# Binding a mixed surface on an SRPBCC family protein

This site mixes two kinds of chemistry. Nonpolar side chains on a helix and neighbouring strands offer surface to bury, but glutamates, aspartates and arginines lie among them, and covering a charge means stripping away its water. The target is an SRPBCC family protein from Fodinicola feengrottensis, and the binder is a nanobody, numbered sequentially along its chain. All structures and binding effects here come from computer prediction, not measurement.

Target sequence: MADSFKTGVRVVWDHVAMLTTMEAGMSDEARTPSVWIDRSYDEVYDFLAVPGNFPQWATGLGEVTGREGDVWRVKTPEGAAKVRFSERNDYGVVDHDILLDDGTEIPVAMRAIGNGTGTEVLLTARRRGRPAEVLAADVEWVERDLATLKMFLESEA

Starting nanobody: QVQLVESGGGLVQPGGSLRLSCAASGFKLKRPIHYWVRQAPGKGPEWLSHMFDGFGNKKYTDSVKGRFTISRDNAKNTLYLQMNSLKPDDTAVYYCVAGLSFYLDRLYWGQGTQVTVSS

Initially, the binder's CDR1, CDR2 and framework lie along the target helix bearing Ala137, Glu140, Trp141 and Arg144, while CDR3 reaches between that helix and the strands. Each mutant is made from the working design, the best so far, and compared with it.

## The CDR2 and CDR3 loops

Judged against the starting design, methionine in place of Phe52 (CDR2) with proline in place of Arg106 (CDR3) confers diminished predicted binding. The binder's Phe52 rests on target Glu140, Trp141 and Arg144, and its Arg106 only grazes target Glu78. The mutant has no reliable pose, so we cannot separate the loss of a ring from proline's backbone constraint. Both are discarded.

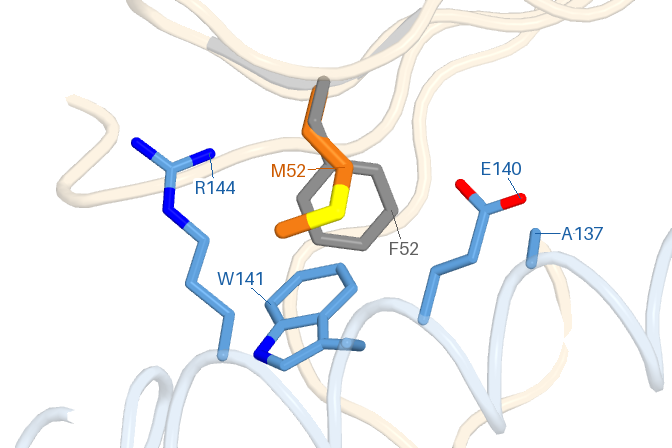
Methionine in place of Phe52 near target Glu140, Trp141 and Arg144, with the old side chain gray, the new one orange and target residues blue. Here and below, any dashes link polar atoms that lie close in one sampled model; the description keeps to bonds found in a majority of the models.

The binder is next changed by threonine in place of Ser101 in CDR3, with essentially no net effect on predicted binding. Serine merely brushes target Gly60, Glu78 and Trp141. Threonine packs against target Pro77 and Glu78, but binder Leu104 leaves target Thr76, perhaps cancelling the gain. Serine stays.

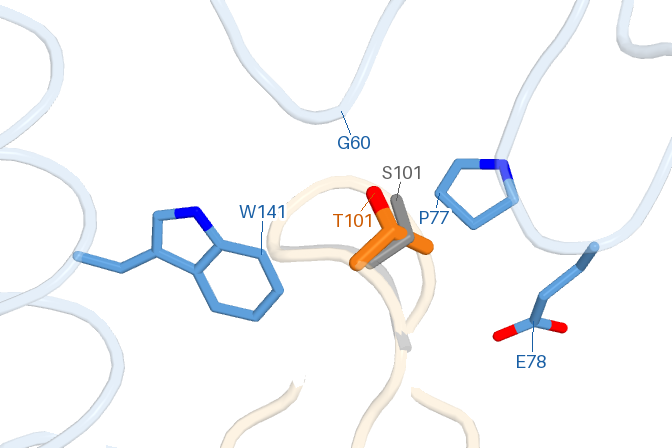
Threonine in place of Ser101, with target Gly60, Pro77, Glu78 and Trp141.

Once valine in place of Leu100 and arginine in place of Leu104 are introduced in CDR3, the modelled interaction weakens sharply. Both leucines lie against target Glu78, and Leu104 also meets target Thr76. Arginine might seem a natural partner for glutamate, but no dependable pose emerges to show which substitution does the damage. Neither is kept.

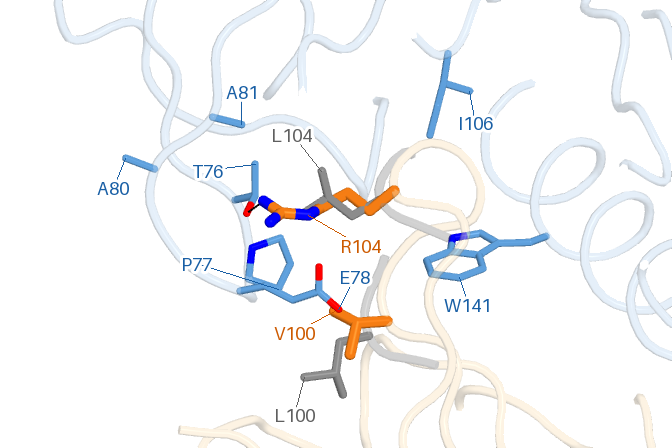
Valine in place of Leu100 and arginine in place of Leu104, near target Thr76, Pro77 and Glu78.

Applied to CDR2, alanine in place of Gly56 is predicted to be roughly neutral for binding. Neither residue touches the target consistently, so the added methyl group presumably has nothing to bury. Glycine remains.

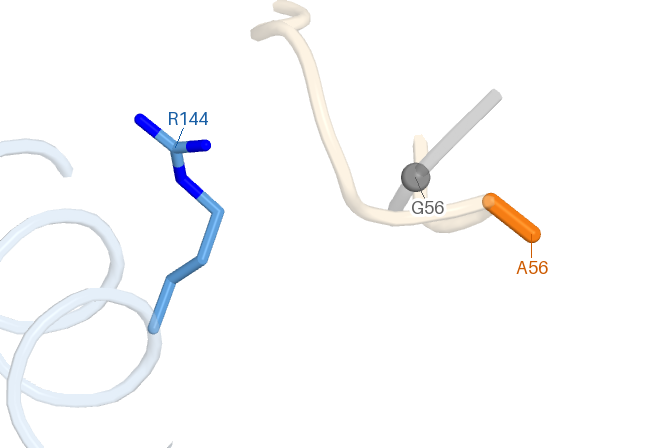
Alanine in place of Gly56, with target Arg144.

## The helix face and the adjoining strands

Following tyrosine in place of Phe102 in CDR3, predicted affinity increases. Phenylalanine contacts target Leu123, Ala125, Asp138, Trp141 and Val142. Tyrosine gives up Leu123 and Ala125, keeps the helix contacts and hydrogen bonds to target Asp145. The pose shifts, bringing binder Leu107 onto target Val134 while loosening contacts with target Thr76, Arg130 and Glu140. The likely advantage is a ring that still packs while its hydroxyl satisfies a carboxylate. This becomes the working design.

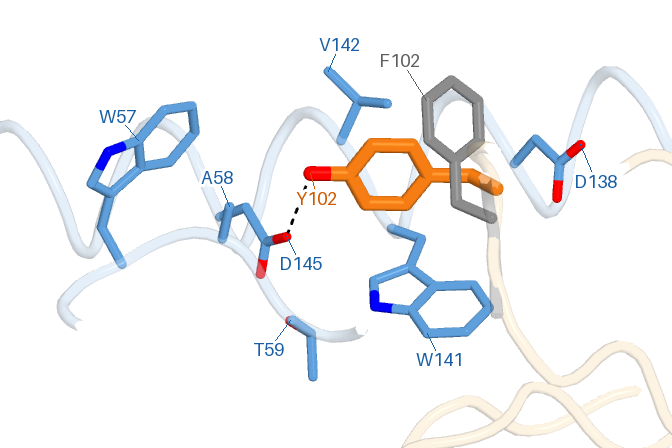
Tyrosine in place of Phe102, with target Asp138, Trp141, Val142 and Asp145.

Judged against that design, phenylalanine in place of Asn57 (CDR2) with phenylalanine in place of Tyr103 (CDR3) confers greatly diminished predicted binding. The binder's Asn57 hydrogen bonds to target Glu140, and its Tyr103 nestles among target Leu61, His96, Ile98 and Val108. Both substitutions remove hydrogen-bonding groups, but the mutant's pose is too uncertain to blame either. Both are dropped.

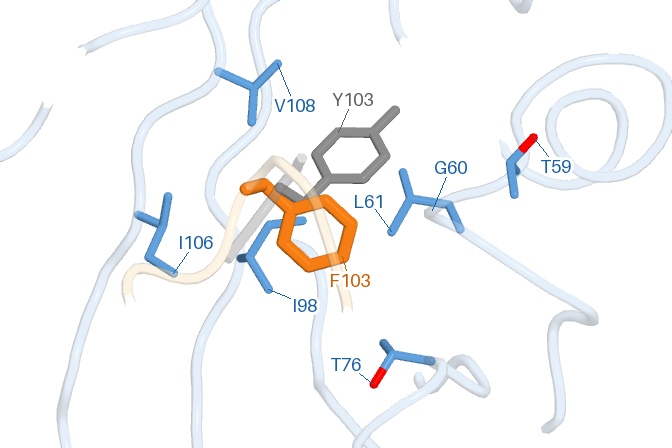
Phenylalanine in place of Tyr103, with target Leu61, Ile98 and Val108.

The binder is changed by glutamine in place of Phe52, and what follows for predicted binding is enhancement. Phenylalanine lies against target Trp141 and Arg144. Glutamine keeps the tryptophan contact and hydrogen bonds to the arginine, suggesting that a neutral amide suits this partly charged surface. Gln52 joins the working design.

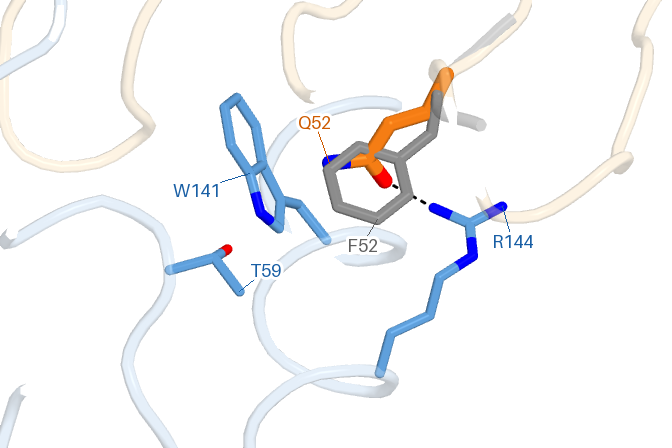
Glutamine in place of Phe52, with target Thr59, Trp141 and Arg144.

Once methionine in place of Tyr102 is introduced, the predicted interaction weakens greatly. Methionine still touches target Asp138, Trp141 and Val142, and its backbone bonds to target Arg128, but the link to Asp145 disappears. In the shifted pose, binder Tyr103 loses target His96, and binder Arg31 approaches the like charge of target Arg144. A flexible chain apparently cannot replace the rigid, hydroxyl-tipped ring, so tyrosine stays.

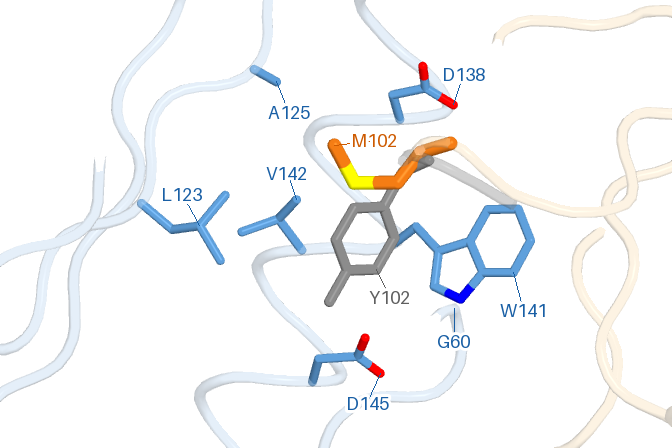
Methionine in place of Tyr102, with target Asp138, Trp141, Val142 and Asp145.

Applied to this binder, glutamate in place of Gln52 is predicted to be detrimental to binding. The hydrogen bond to target Arg144 becomes a salt bridge, and the side chain also bonds to the backbone of target Trp141. However, the new carboxylate sits close to target Glu140, and repulsion plausibly outweighs these gains. Glutamine is retained.

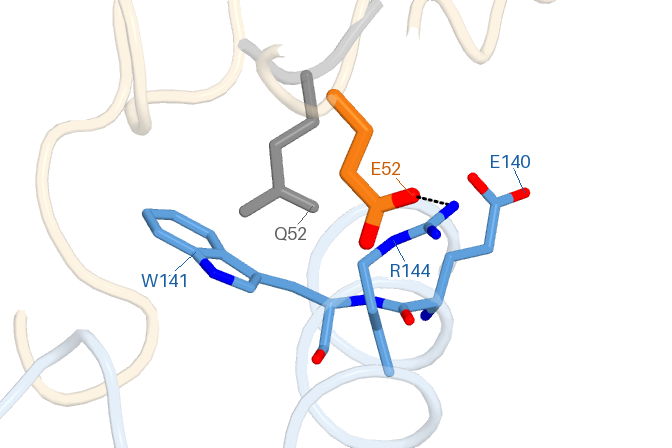
Glutamate in place of Gln52, with target Glu140, Trp141 and Arg144.

## The flanking loops and the helix edge

Following serine in place of Leu104 and asparagine in place of Asp105 in CDR3, predicted affinity is about maintained. Serine trades leucine's packing on target Glu78 for a hydrogen bond, and its backbone bonds to target Arg128 and Arg130. Asparagine turns the salt bridge with Arg128 into a hydrogen bond. Gains and losses seem to balance, and the pair is not adopted.

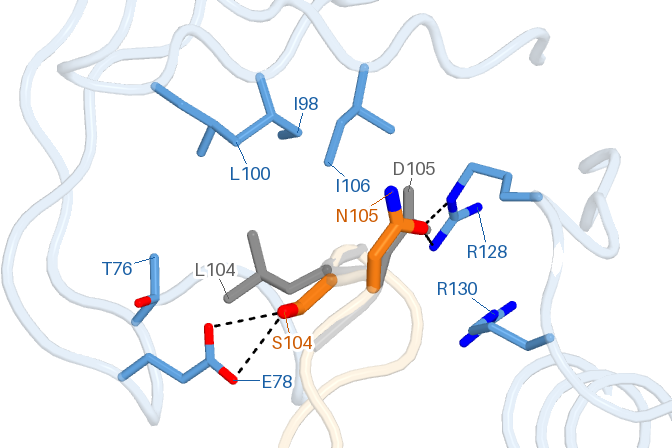
Serine in place of Leu104 and asparagine in place of Asp105, near target Glu78, Arg128 and Arg130.

Judged against the working design, tyrosine in place of Gly54 with tyrosine in place of Asn57, both in CDR2, confers improved predicted binding. Glycine has no lasting contact, whereas the new Tyr54 reaches target Thr59. Tyr57 lies on target Arg144, as asparagine does, but offers a broader face. The pose also shifts, and the backbone of binder Leu104 bonds to target Arg130. Added packing may explain the gain, though neither tyrosine can be credited alone. Both are carried forward.

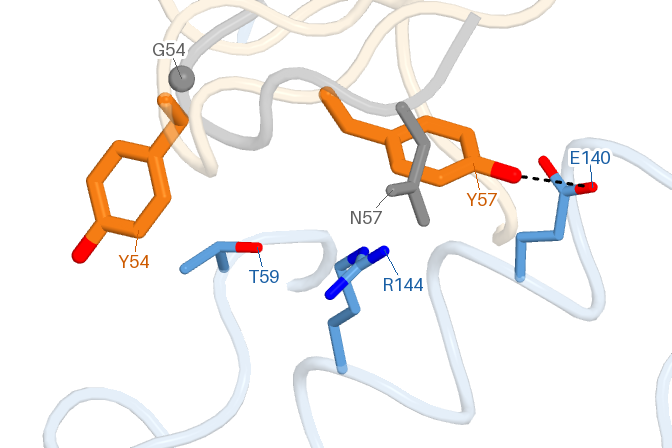
Tyrosines in place of Gly54 and Asn57, with target Thr59, Glu140 and Arg144.

The binder is changed by valine in place of Ile33 in CDR1, and what follows is a severe impairment of predicted binding. Both residues touch target Ala137 and Trp141, yet the pose moves. Binder Gln52 gains hydrogen bonds to target Glu140 and the Ala137 backbone, while binder Tyr57 leaves target Arg144 and the backbone bond to target Arg130 breaks. Isoleucine's extra carbon may set how the binder sits on the helix. Ile33 stays.

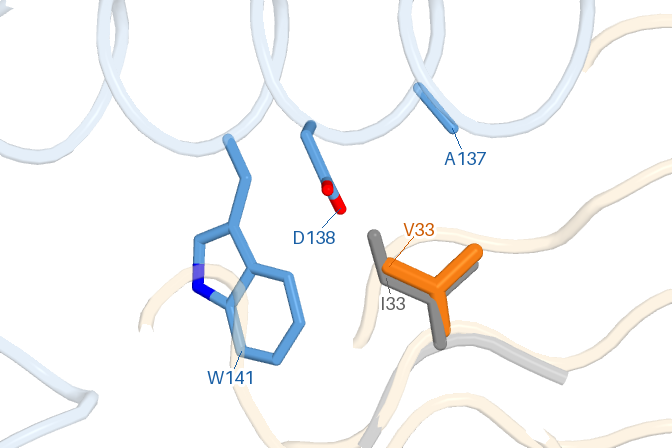
Valine in place of Ile33, with target Ala137, Asp138 and Trp141.

Once proline in place of Asp53 is introduced in CDR2, the modelled interaction weakens. Aspartate has no stable contact in the working design, whereas proline touches target Trp141. Binder Gln52 again bonds to target Ala137 and Glu140, and binder Leu104 regains target Thr76, but binder Arg31 leaves target Thr59. These contacts do not readily explain the loss, and the mutant is set aside.

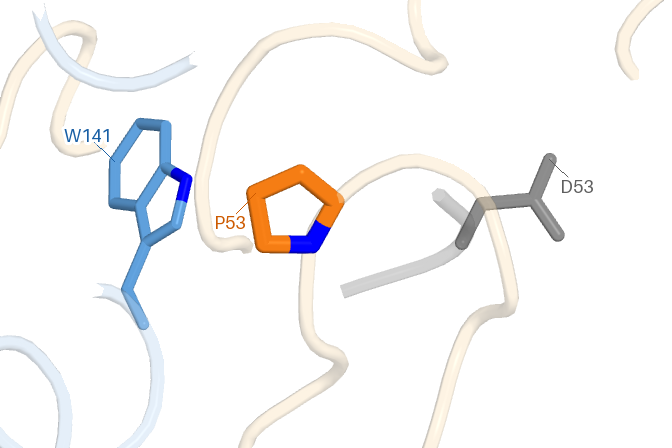
Proline in place of Asp53 beside target Trp141, with the old binder laid onto the new pose.

## Around target Glu78

Applied together, proline in place of Asp53 and lysine in place of Arg106 are predicted to be strongly detrimental to binding. Proline again meets target Trp141, and lysine forms a salt bridge with target Glu78, which arginine hardly reaches. Binder Arg31 again loses target Thr59, and now binder Phe55 also leaves target Arg144. Since proline alone costs less, lysine appears to deepen the loss despite its ion pair. Neither is kept.

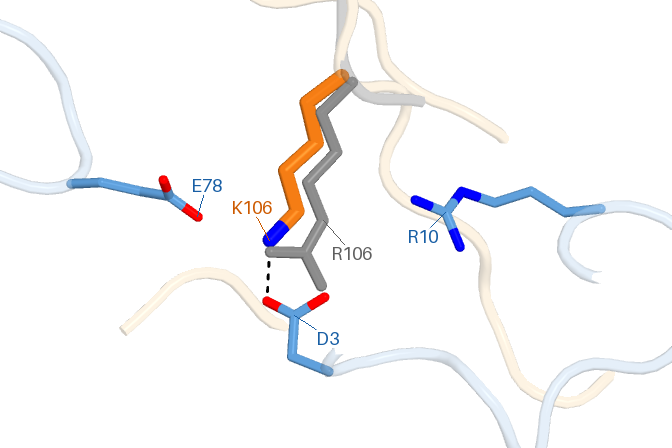
Lysine in place of Arg106, with target Asp3, Arg10 and Glu78.

Following arginine in place of Phe55 (CDR2) and threonine in place of Leu100 (CDR3), predicted affinity decreases steeply. Phenylalanine covers target Arg144, whereas the new arginine finds no steady partner, possibly because like charges repel. Threonine keeps leucine's contact with target Glu78, adds a hydrogen bond to it and touches target Pro77. Meanwhile binder Gln52, Tyr54 and Tyr57 lose their packing. CDR2 seems to loosen, though either substitution could be responsible, and both are discarded.

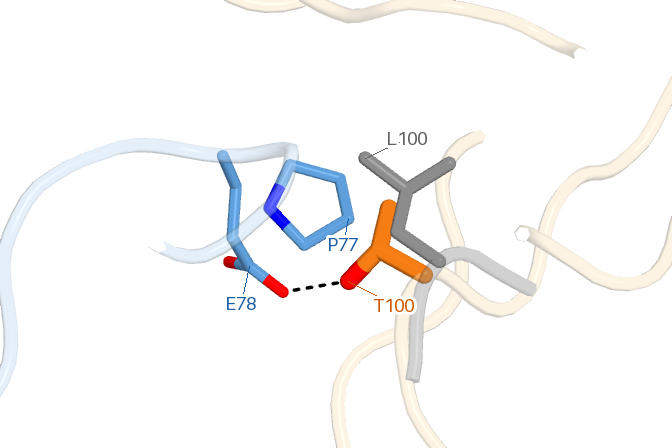
Threonine in place of Leu100, with target Pro77 and Glu78.

Judged against the working design, serine in place of Leu104, this time alone, confers diminished predicted binding. Serine hydrogen bonds to target Glu78, but leucine's packing there and the backbone bond to target Arg130 both go. In the earlier, neutral pairing with binder Asn105, serine's backbone bonds to target Arg128 and Arg130, so its cost seems to depend on its surroundings. Leucine stays.

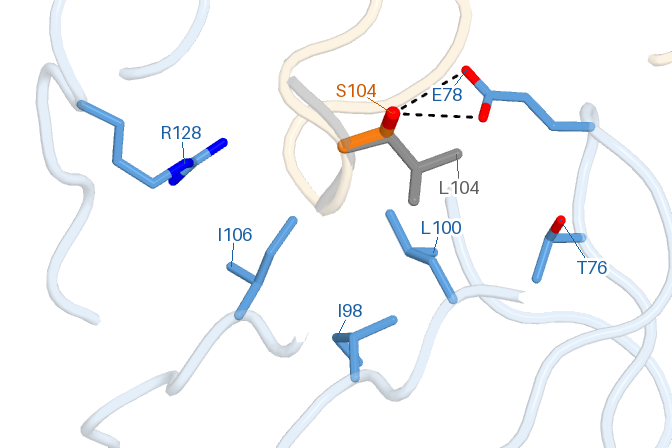
Serine in place of Leu104, with target Thr76, Glu78 and Arg128.

## What this surface asks of a binder

The best design overall carries Gln52, Tyr54, Tyr57 and Tyr102. Its modelled interface is confident, and it is predicted to bind far better than the starting nanobody.

Final sequence: QVQLVESGGGLVQPGGSLRLSCAASGFKLKRPIHYWVRQAPGKGPEWLSHMQDYFGYKKYTDSVKGRFTISRDNAKNTLYLQMNSLKPDDTAVYYCVAGLSYYLDRLYWGQGTQVTVSS

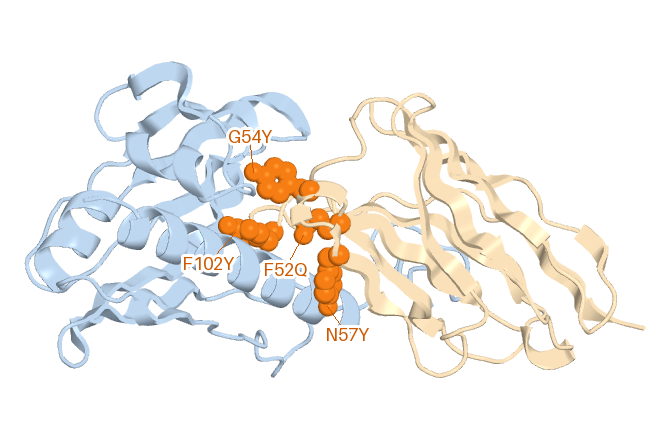
The final complex, with the target pale blue, the binder pale orange and side chains that differ from the start as orange spheres.

The predictions favor side chains that combine packing with a neutral polar group. In CDR3, that means tyrosine at 102, lying on target Trp141 and bonding to Asp145. The unchanged binder Tyr103 likewise packs among the target's nonpolar residues and bonds to His96, although it is never varied alone. Binder leucines at 100 and 104 cover target Glu78, and binder Asp105 pairs with target Arg128.

Along the helix, the predictions favor isoleucine at binder position 33 and glutamine at 52, both against target Trp141. They also favor the tyrosine pair at 54 and 57, which reaches target Thr59 and joins binder Phe55 over target Arg144.

They argue against shortening binder Ile33, replacing the ring at 102 with methionine, putting proline at 53, or placing a negative charge at 52 beside target Glu140. A new salt bridge or hydrogen bond is not enough on this surface, where several mutants gain one and are still predicted to bind less well.